# An antibody Fv on the strand-and-helix face of a DUF493 domain protein

The surface covered by this binder is a greasy patch where strands meet a helix, rich in phenylalanine and leucine, edged by lysines and flanked by a polar loop of serines and threonines. It belongs to the target, a DUF493 domain-containing protein from the Bacteroidota/Chlorobiota group. The binder is an antibody Fv. Every structure and every outcome below was computed; nothing was measured at the bench.

Target sequence: MKLKGKIKSNGIGKQAKDFNKEQVNYPITFNFKAMMDAHIDDDENKQSLAEAFNKFDIKHSYTDKKISSKGTYVSFTYKITIVSKQIMNEFYAHLKTVNGLKFAL

Starting Fv, heavy then light chain: VH: EVQLQQPGPVLVKPGASVRMSCKASGYSLTIYFFNWVKQSHGKSLEWIGIISPILGLAKYNQKFKGKATLTVDTSSSTAYMELNSLTSEDSAVYYCTRTNIFLGTNTLLPYWGQGTSVTVSS VL: DVVLTQTPLSLPVNIGDQASISCKSTKSLLYEKDLYYLDWYLQKPGQSPQLLIYLVEWRFSGVPDRFSGSGSGTDFTLKISRVEAEDLGVYYCFQALFPPTFGSGTKLEIK

Here is the predicted structure of the unmutated complex.
Amino acid sequence: MKLKGKIKSNGIGKQAKDFNKEQVNYPITFNFKAMMDAHIDDDENKQSLAEAFNKFDIKHSYTDKKISSKGTYVSFTYKITIVSKQIMNEFYAHLKTVNGLKFAL
Amino acid sequence: EVQLQQPGPVLVKPGASVRMSCKASGYSLTIYFFNWVKQSHGKSLEWIGIISPILGLAKYNQKFKGKATLTVDTSSSTAYMELNSLTSEDSAVYYCTRTNIFLGTNTLLPYWGQGTSVTVSS
Amino acid sequence: DVVLTQTPLSLPVNIGDQASISCKSTKSLLYEKDLYYLDWYLQKPGQSPQLLIYLVEWRFSGVPDRFSGSGSGTDFTLKISRVEAEDLGVYYCFQALFPPTFGSGTKLEIK
């Protein structure tokens, strides 16, 4: 009985309450991509990322690696779970201090 | 995914102002920069400006300083743009976008609203 | 101001063809060592722009691997290895190393 009169597509109407129910709910699991300096060994780069995850007790699972066309950068992909908005904010602020990290998504 | 909800088309008179909204919904990472982009009919895209919801501070393309005013309501995750002193040259589709990039200085625009069409009728 | 000039302005193709789009910048887009701030967007007919490629060569989530990007300095290229109907629309390059600007656009259309 929870879908009476459900508004689909776009959400243009006056259904602000129902629309707001689609706000982010924690915990959230997503693919995190980090582009690192490839002159740093893969193990060292992965250790730096692992240290960042562990600082905030972030569950993480390595899934993929891709190297740039000239070999200067390497992208590591992790599936990570963040349990609160506060941890999300603190983690992303902390990323600025991670050695070798050039870009994150 | 992030969805950005923008109002439908508006018709306004020359000399008036218009204020349009951009409401964010769905899951969103902590990077909350709203950007605004203008597209005149059949033409390229022009970046208008960016606003930080946390600080409420905006930066503008110099072309749009004095024309556009960006604000944000953090409690509702809604950004606003007001265009003043409208002329026919302001007739365009106006997109809001929201960056999801946390590092680097690049302004990446991964999430776009459907756009608000503004027609300034002579 | 940084001007991004795209060629061609219109690119007629048949489905299955390879397509190649050029973007030239009036200033180098080098941020550091081989890292260039140049992105690509696609605007399909009647839709908002969508991100395809960031930082020259990296595909955004969900973008098919038939899309590839390359380039350095001031010269950048987007390639589509086999055009599909869903790829039709206008392609824009974009930079924000300087005050943000979009390219002039390239319309990919059926011959």

Residues are numbered sequentially along each chain, not by an antibody scheme. In the starting model, heavy-chain Phe102 and Leu103 lay against the target's helix and last strand. Light-chain Leu35, Tyr54, Leu55 and Trp58 covered the neighboring strands, while light-chain Glu32 paired with the target's Lys102 and light-chain Glu57 bonded to its Ser69. Each design below was compared with the running best, which at first was this Fv.

## 1. Light-chain L35M and E57D

Following light-chain L35M and E57D, the binder–target complex was predicted to show severely impaired binding, so the running best stayed as it was. Light-chain Leu35 had packed on the target's Met35 and Tyr73, and light-chain Glu57 had hydrogen-bonded to Ser69. With both substitutions, the model found no reliable placement for the binder. Aspartate keeps the charge but is shorter, so it may have reached Ser69 less well; the pair leaves that unproven.

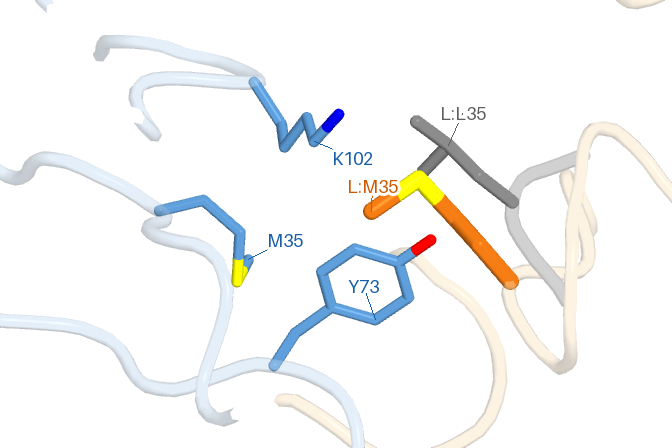
Close-up of light-chain L35M, with the old side chain in gray, the new one in orange and the target's Met35, Tyr73 and Lys102 in blue. Only one of the repeated predictions is pictured each time, with dashes for its possible hydrogen bonds; only those that persist from model to model count as bonds in the text.

## 2. Heavy-chain T30A and Y32F

Heavy-chain T30A with Y32F was predicted to improve binding, and the pair was carried forward. Heavy-chain Thr30 had packed on the target's Asn89; Ala30 still did, and its backbone now hydrogen-bonded to that residue. Position 32 had no steady contact before or after. The pose shifted, and heavy-chain Phe102 gained Ala104 while Leu103 lost Leu95. The added backbone bond may have helped, but the two substitutions were not separated.

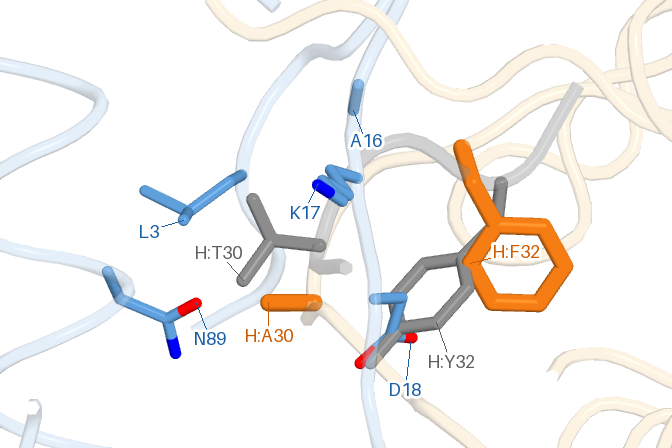
Close-up of heavy-chain T30A and Y32F, the old binder laid onto the new pose, with the target's Leu3, Ala16, Lys17, Asp18 and Asn89.

## 3. Heavy-chain L103V and light-chain F60V

The binder with heavy-chain L103V and light-chain F60V was predicted to underperform the running best, and neither was kept. Heavy-chain Leu103 had packed on the target's Lys96 and Leu101 and paired backbone to backbone with Ala104. In a different pose, Val103 touched Leu95, Leu101 and Lys102 but lost that pairing. Light-chain Phe60 had rested on Leu105, which Val60 no longer reached. Both new side chains are smaller, which probably left the greasy surface less well covered.

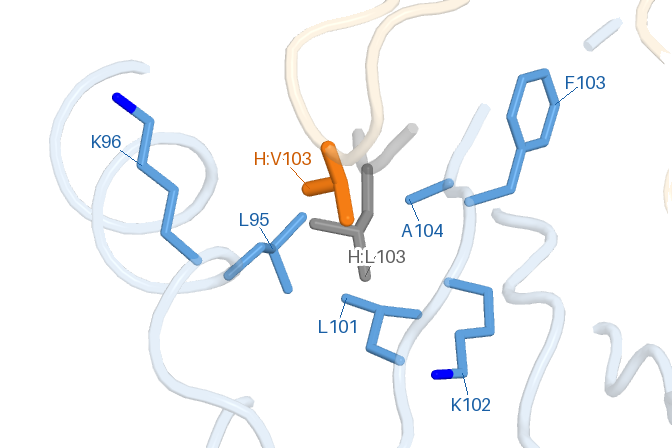
Close-up of heavy-chain L103V, the old binder laid onto the new pose, with the target's Leu95, Lys96, Leu101, Lys102, Phe103 and Ala104.

## 4. Light-chain L35V and Y54N

Scoring of light-chain L35V and Y54N against the target placed the pair far below the running best in predicted binding, and both were dropped. Light-chain Leu35 had packed on the target's Met35 and Tyr73, and light-chain Tyr54 on Phe103 and Leu105. The altered binder had no dependable docked position. Asparagine is polar and lacks an aromatic ring, a likely poor match for Phe103 and Leu105, although L35V may have contributed.

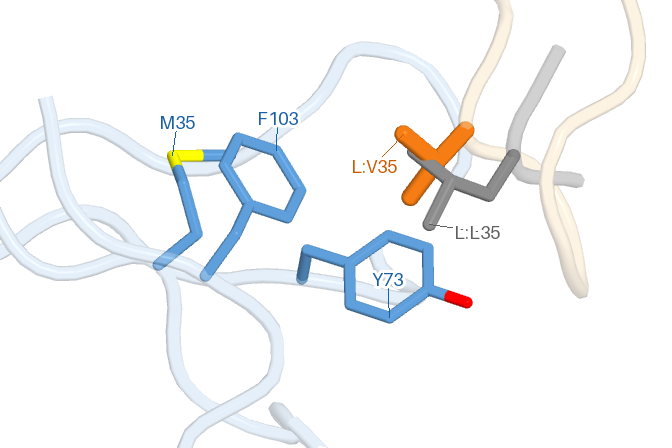
Close-up of light-chain L35V, with the target's Met35, Tyr73 and Phe103.

## 5. Heavy-chain L29D and F33Q

Following heavy-chain L29D and F33Q, the modelled complex showed impaired binding, and the running best was retained. Heavy-chain Leu29 had packed on the target's Met88. Asp29 sat against Val24 instead, in a different pose, while position 33 lacked a steady contact in either version. A charged side chain is a poor partner for methionine or valine, which probably explains at least part of the loss.

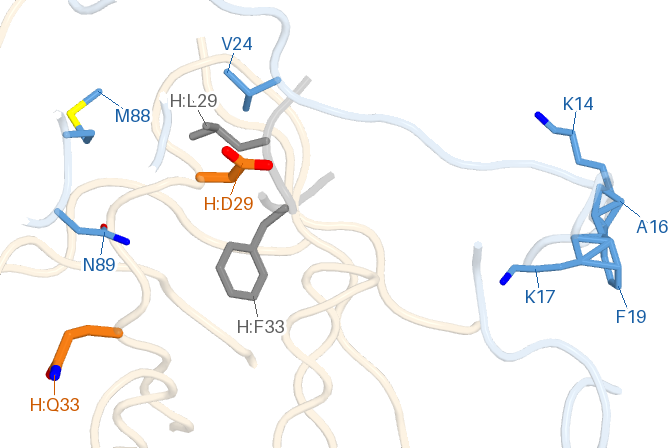
Close-up of heavy-chain L29D and F33Q, with the target's Lys14, Ala16, Lys17, Phe19, Val24, Met88 and Asn89.

## 6. Heavy-chain S28H and T99L

Heavy-chain S28H with T99L was predicted to weaken binding, and neither substitution went forward. Heavy-chain Ser28 had packed on the target's Asn20. After a shift in pose, the larger His28 made only marginal contact with Val24. Heavy-chain position 99 had no steady contact throughout. Losing the Asn20 contact may have mattered, but it is a small change on which to hang the result.

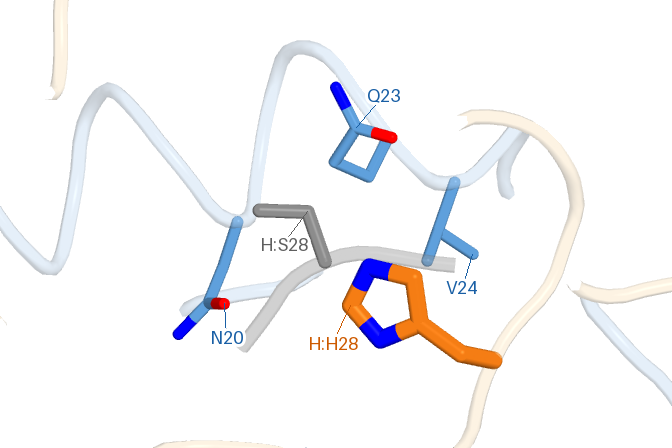
Close-up of heavy-chain S28H, the old binder laid onto the new pose, with the target's Asn20, Gln23 and Val24.

## 7. Heavy-chain I50L and light-chain R59K

The binder with heavy-chain I50L and light-chain R59K was predicted to underperform the running best, which therefore stood. Heavy-chain position 50 made no steady contact in either version. Light-chain Arg59 had sat near the target's Lys66, like charge facing like charge; Lys59 no longer did. The shifted pose also gave light-chain Lys33 a salt bridge to Asp37, but cost heavy-chain Phe102 its contact with Ala104. That lost packing may have outweighed the gains, though the contacts do not settle it.

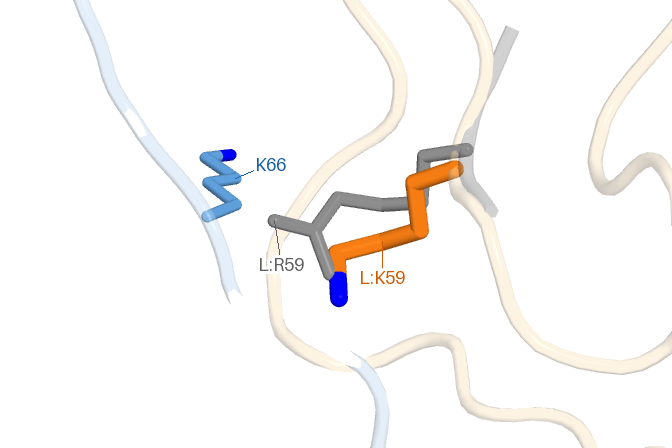
Close-up of light-chain R59K, with the target's Lys66.

## 8. Heavy-chain S28G and light-chain L30Q

Scoring of heavy-chain S28G and light-chain L30Q against the target placed the pair above the running best in predicted binding, and both were carried forward. Heavy-chain Ser28 had packed on the target's Asn20. With glycine there and a shifted pose, the backbone at position 28 hydrogen-bonded to Tyr26 instead. Light-chain position 30 had no steady contact before or after. The new backbone bond is a plausible source of the gain, but L30Q came with it.

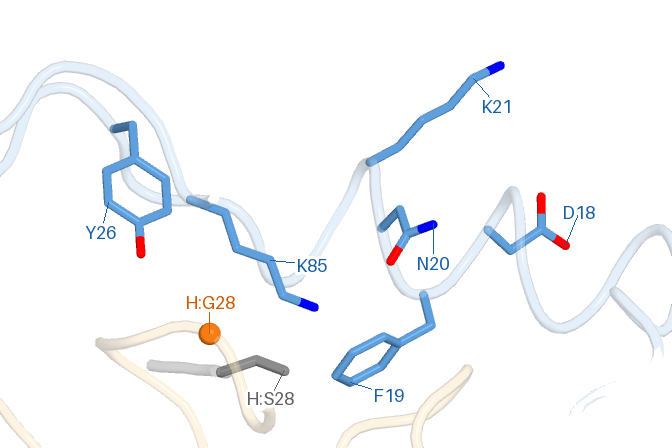
Close-up of heavy-chain S28G, with the target's Asp18, Phe19, Asn20, Lys21, Tyr26 and Lys85.

## 9. Heavy-chain I31V and light-chain Y54K

Following heavy-chain I31V and light-chain Y54K, the binder–target complex was predicted to show severely impaired binding, and the design was set aside. Heavy-chain Ile31 had packed on the target's Asn89, and light-chain Tyr54 on Phe103 and Leu105. Once again the prediction could not place the binder with confidence. Swapping an aromatic ring for a charged lysine beside two greasy residues is the likelier culprit, since I31V is a mild change, but the two were not tested apart.

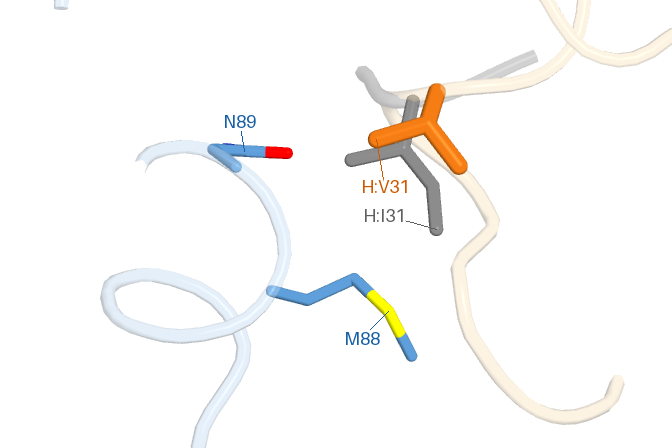
Close-up of heavy-chain I31V, the variant laid onto the earlier design's pose, with the target's Met88 and Asn89.

## 10. Heavy-chain T105P and light-chain L35M

Heavy-chain T105P with light-chain L35M was predicted to improve binding, and both joined the running best. Heavy-chain Thr105 had only grazed the target's Phe103, whereas Pro105 packed on it. Light-chain Met35 kept its predecessor's contacts with the target's Met35 and Tyr73 and added Lys102. The pose shifted, and heavy-chain Leu103 gained Lys102 and Phe103. Fuller nonpolar contact probably helped, with the credit shared.

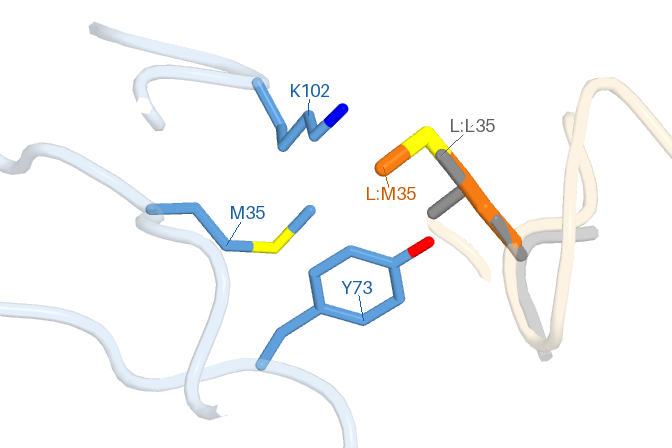
Close-up of light-chain L35M, with the target's Met35, Tyr73 and Lys102.

## 11. Heavy-chain Y27P and F102L

The binder with heavy-chain Y27P and F102L was predicted to underperform the running best, so neither was adopted. Heavy-chain Tyr27 had packed on the target's Ile28, while Pro27 made only slight contact with Val24. Heavy-chain Phe102 had filled a pocket of eight residues. Leu102 kept six of them and the backbone pairing with Ala104, but lost Met88 and Phe91. Leucine is smaller and has no ring, which may explain the thinner packing.

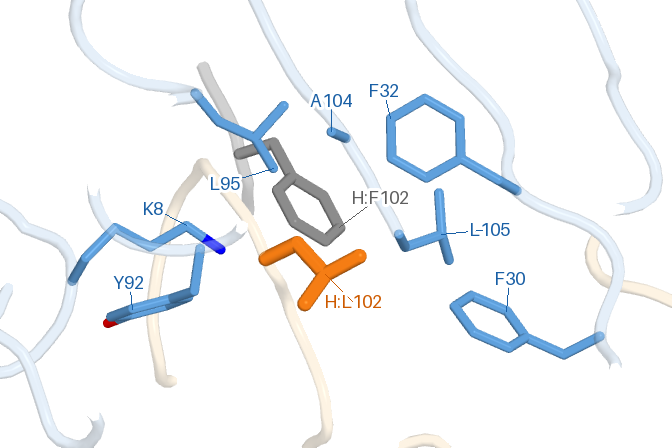
Close-up of heavy-chain F102L, with the target's Lys8, Phe30, Phe32, Tyr92, Leu95, Ala104 and Leu105.

## 12. Heavy-chain Y27F and L103Y

Scoring of heavy-chain Y27F and L103Y against the target placed the design below the running best in predicted binding, and it was not kept. Heavy-chain Phe27 held the same contact with the target's Ile28 as tyrosine had. Tyr103, however, kept only Leu101 and Lys102, giving up Lys96, Phe103 and the backbone pairing with Ala104. The bulkier tyrosine probably fitted this spot less well than leucine.

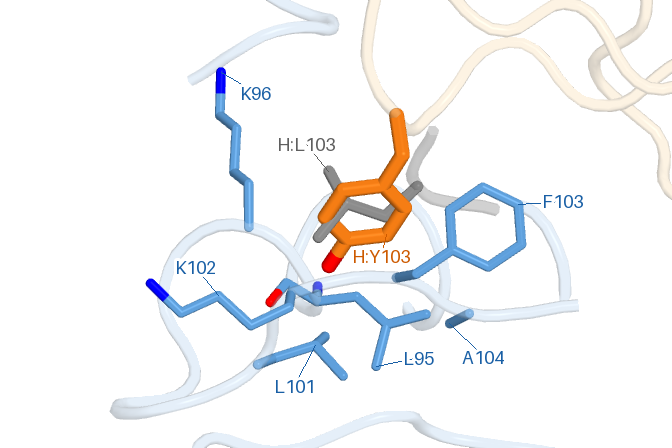
Close-up of heavy-chain L103Y, the old binder laid onto the new pose, with the target's Leu95, Lys96, Leu101, Lys102, Phe103 and Ala104.

## 13. Light-chain E57L and F60L

Following light-chain E57L and F60L, the modelled complex showed severely impaired binding, and the running best was unchanged. Light-chain Glu57 had packed on the target's Ser68 and Ser69 and hydrogen-bonded to Ser69, including its backbone. Light-chain Phe60 had packed on Leu105. No trustworthy pose emerged for the new pair. Leucine cannot form side-chain hydrogen bonds, so losing those to Ser69 is a reasonable suspect, alongside the loss of an aromatic ring at position 60.

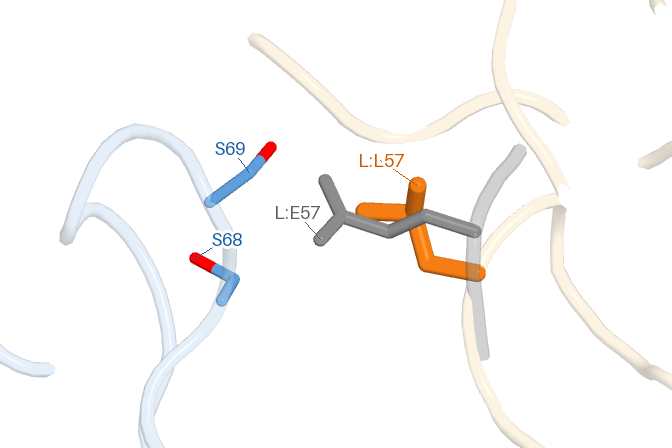
Close-up of light-chain E57L, with the target's Ser68 and Ser69.

## 14. Heavy-chain L29F and I101M

Heavy-chain L29F with I101M was predicted to weaken binding greatly, and both were rejected. Heavy-chain Leu29 had packed on the target's Met88, but Phe29 found no steady partner. Heavy-chain Ile101 had packed on Leu105, where Met101 made only faint contact. In the shifted pose, heavy-chain Phe102 lost Met88, Phe91 and Leu95. Both new side chains are greasy, so polarity was not the problem; their different size and shape may have disturbed the packing.

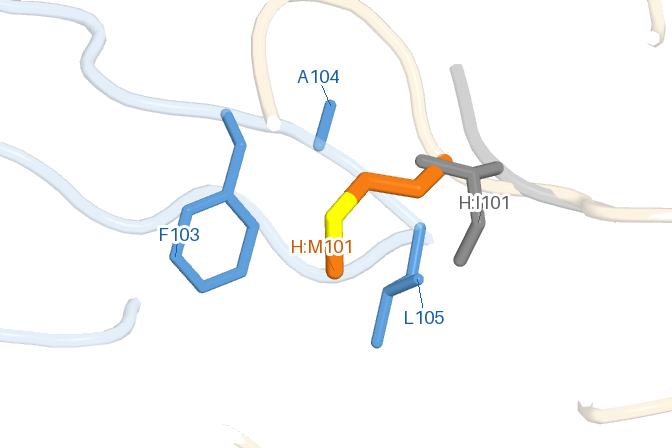
Close-up of heavy-chain I101M, with the target's Phe103, Ala104 and Leu105.

## 15. Heavy-chain L103M and light-chain L55N

The binder with heavy-chain L103M and light-chain L55N was predicted to fall far short of the running best, which was kept. Heavy-chain Met103 retained the backbone pairing with the target's Ala104 and gained Leu95, but lost Lys102 and Phe103. Light-chain Asn55 held Phe103 but not Met35. The pose shifted, and heavy-chain Phe102 and Pro105 and light-chain Met35 each lost a contact. Polar asparagine probably suited the greasy strand surface poorly.

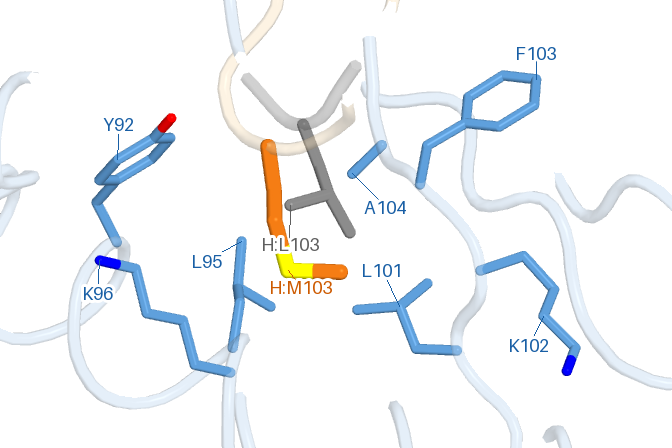
Close-up of heavy-chain L103M, the old binder laid onto the new pose, with the target's Tyr92, Leu95, Lys96, Leu101, Lys102, Phe103 and Ala104.

## 16. Light-chain E32I and D34Q

Scoring of light-chain E32I and D34Q against the target placed the pair about level with the running best in predicted binding, and it was not carried forward. Light-chain Glu32 had formed a salt bridge with the target's Lys102 and a hydrogen bond to Tyr73; Ile32 only skimmed both. Light-chain Gln34 still packed on Lys70 and Thr72 but lost the hydrogen bond to Thr72. The contacts alone would suggest a loss, and they do not explain why none was predicted.

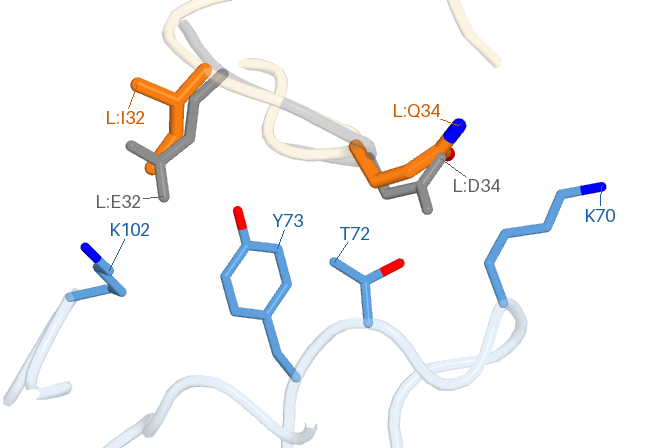
Close-up of light-chain D34Q and E32I, the old binder laid onto the new pose, with the target's Lys70, Thr72, Tyr73 and Lys102.

## 17. Heavy-chain L103R and G104N

Following heavy-chain L103R and G104N, the binder–target complex was predicted to show severely impaired binding, and neither was kept. Heavy-chain Leu103 had packed on the target's Lys96, Leu101, Lys102 and Phe103 and paired with Ala104. Arg103 barely met Phe103, and Asn104 made no steady contact. In the shifted pose, heavy-chain Phe102 lost Phe30, Phe32 and Met88. Placing a positive arginine in a spot bordered by two lysines was probably unfavorable.

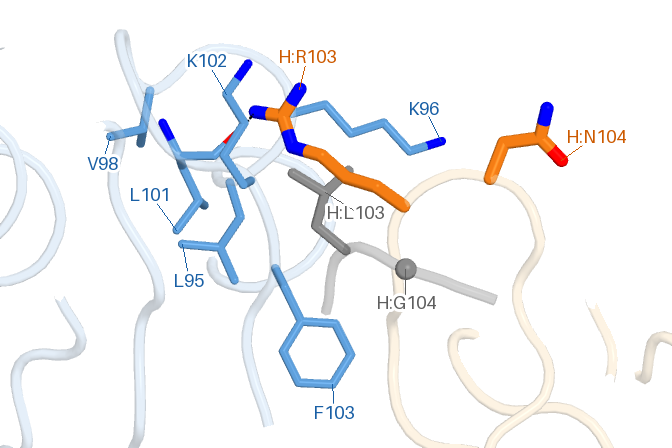
Close-up of heavy-chain L103R and G104N, the old binder laid onto the new pose, with the target's Leu95, Lys96, Val98, Leu101, Lys102 and Phe103.

## The best design and what this target wants

The best design was the one from section 10, carrying heavy-chain T30A, Y32F, S28G and T105P with light-chain L30Q and L35M. Its predicted binding was far better than that of the starting Fv.

Best Fv, heavy then light chain: VH: EVQLQQPGPVLVKPGASVRMSCKASGYGLAIFFFNWVKQSHGKSLEWIGIISPILGLAKYNQKFKGKATLTVDTSSSTAYMELNSLTSEDSAVYYCTRTNIFLGPNTLLPYWGQGTSVTVSS VL: DVVLTQTPLSLPVNIGDQASISCKSTKSLQYEKDMYYLDWYLQKPGQSPQLLIYLVEWRFSGVPDRFSGSGSGTDFTLKISRVEAEDLGVYYCFQALFPPTFGSGTKLEIK

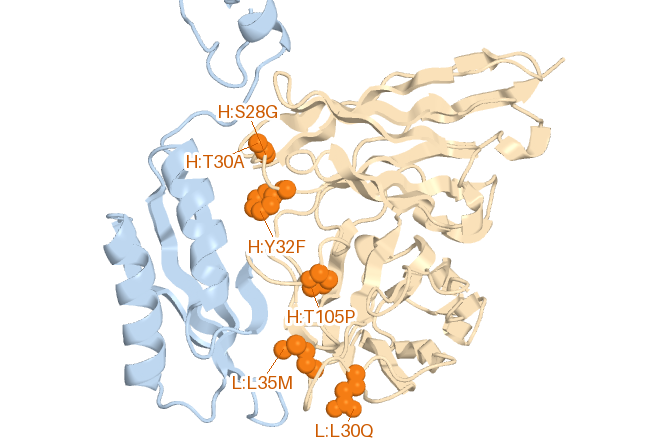
The whole final complex, with the target in pale blue, the binder in pale orange and the side chains that differ from the start as orange spheres.

The predictions favor a greasy, well-fitted center. Heavy-chain Phe102 fills the pocket between the target's strands and helix, and an aromatic ring looks best there, though leucine was tried only alongside Y27P. Next to it, heavy-chain position 103 favors leucine: valine, tyrosine, methionine and arginine all ranked lower, each with a second substitution present. Heavy-chain position 29 also favors leucine over aspartate or phenylalanine, with the same caveat.

On the light chain, position 54 favors tyrosine against the target's Phe103 and Leu105; asparagine and lysine both came with large predicted losses. Phenylalanine at position 60 and leucine at 55 are the safer choices. Methionine at 35 was accepted with heavy-chain T105P but not with E57D, so its own effect remains open.

Polar contacts seem to matter unevenly. Light-chain Glu57, facing the target's serine loop, looks worth keeping, since both aspartate and leucine designs fell far behind. Light-chain Glu32 and Asp34 could be replaced together at no predicted cost, despite the lost salt bridge. At the edge, small heavy-chain residues at 28 and 30, whose backbones can bond to the target, appeared in improved designs.

What to avoid, on these predictions, is charge or polarity against the phenylalanine and leucine surface, added positive charge near Lys96 and Lys102, and changes of size or shape where the packing is already close.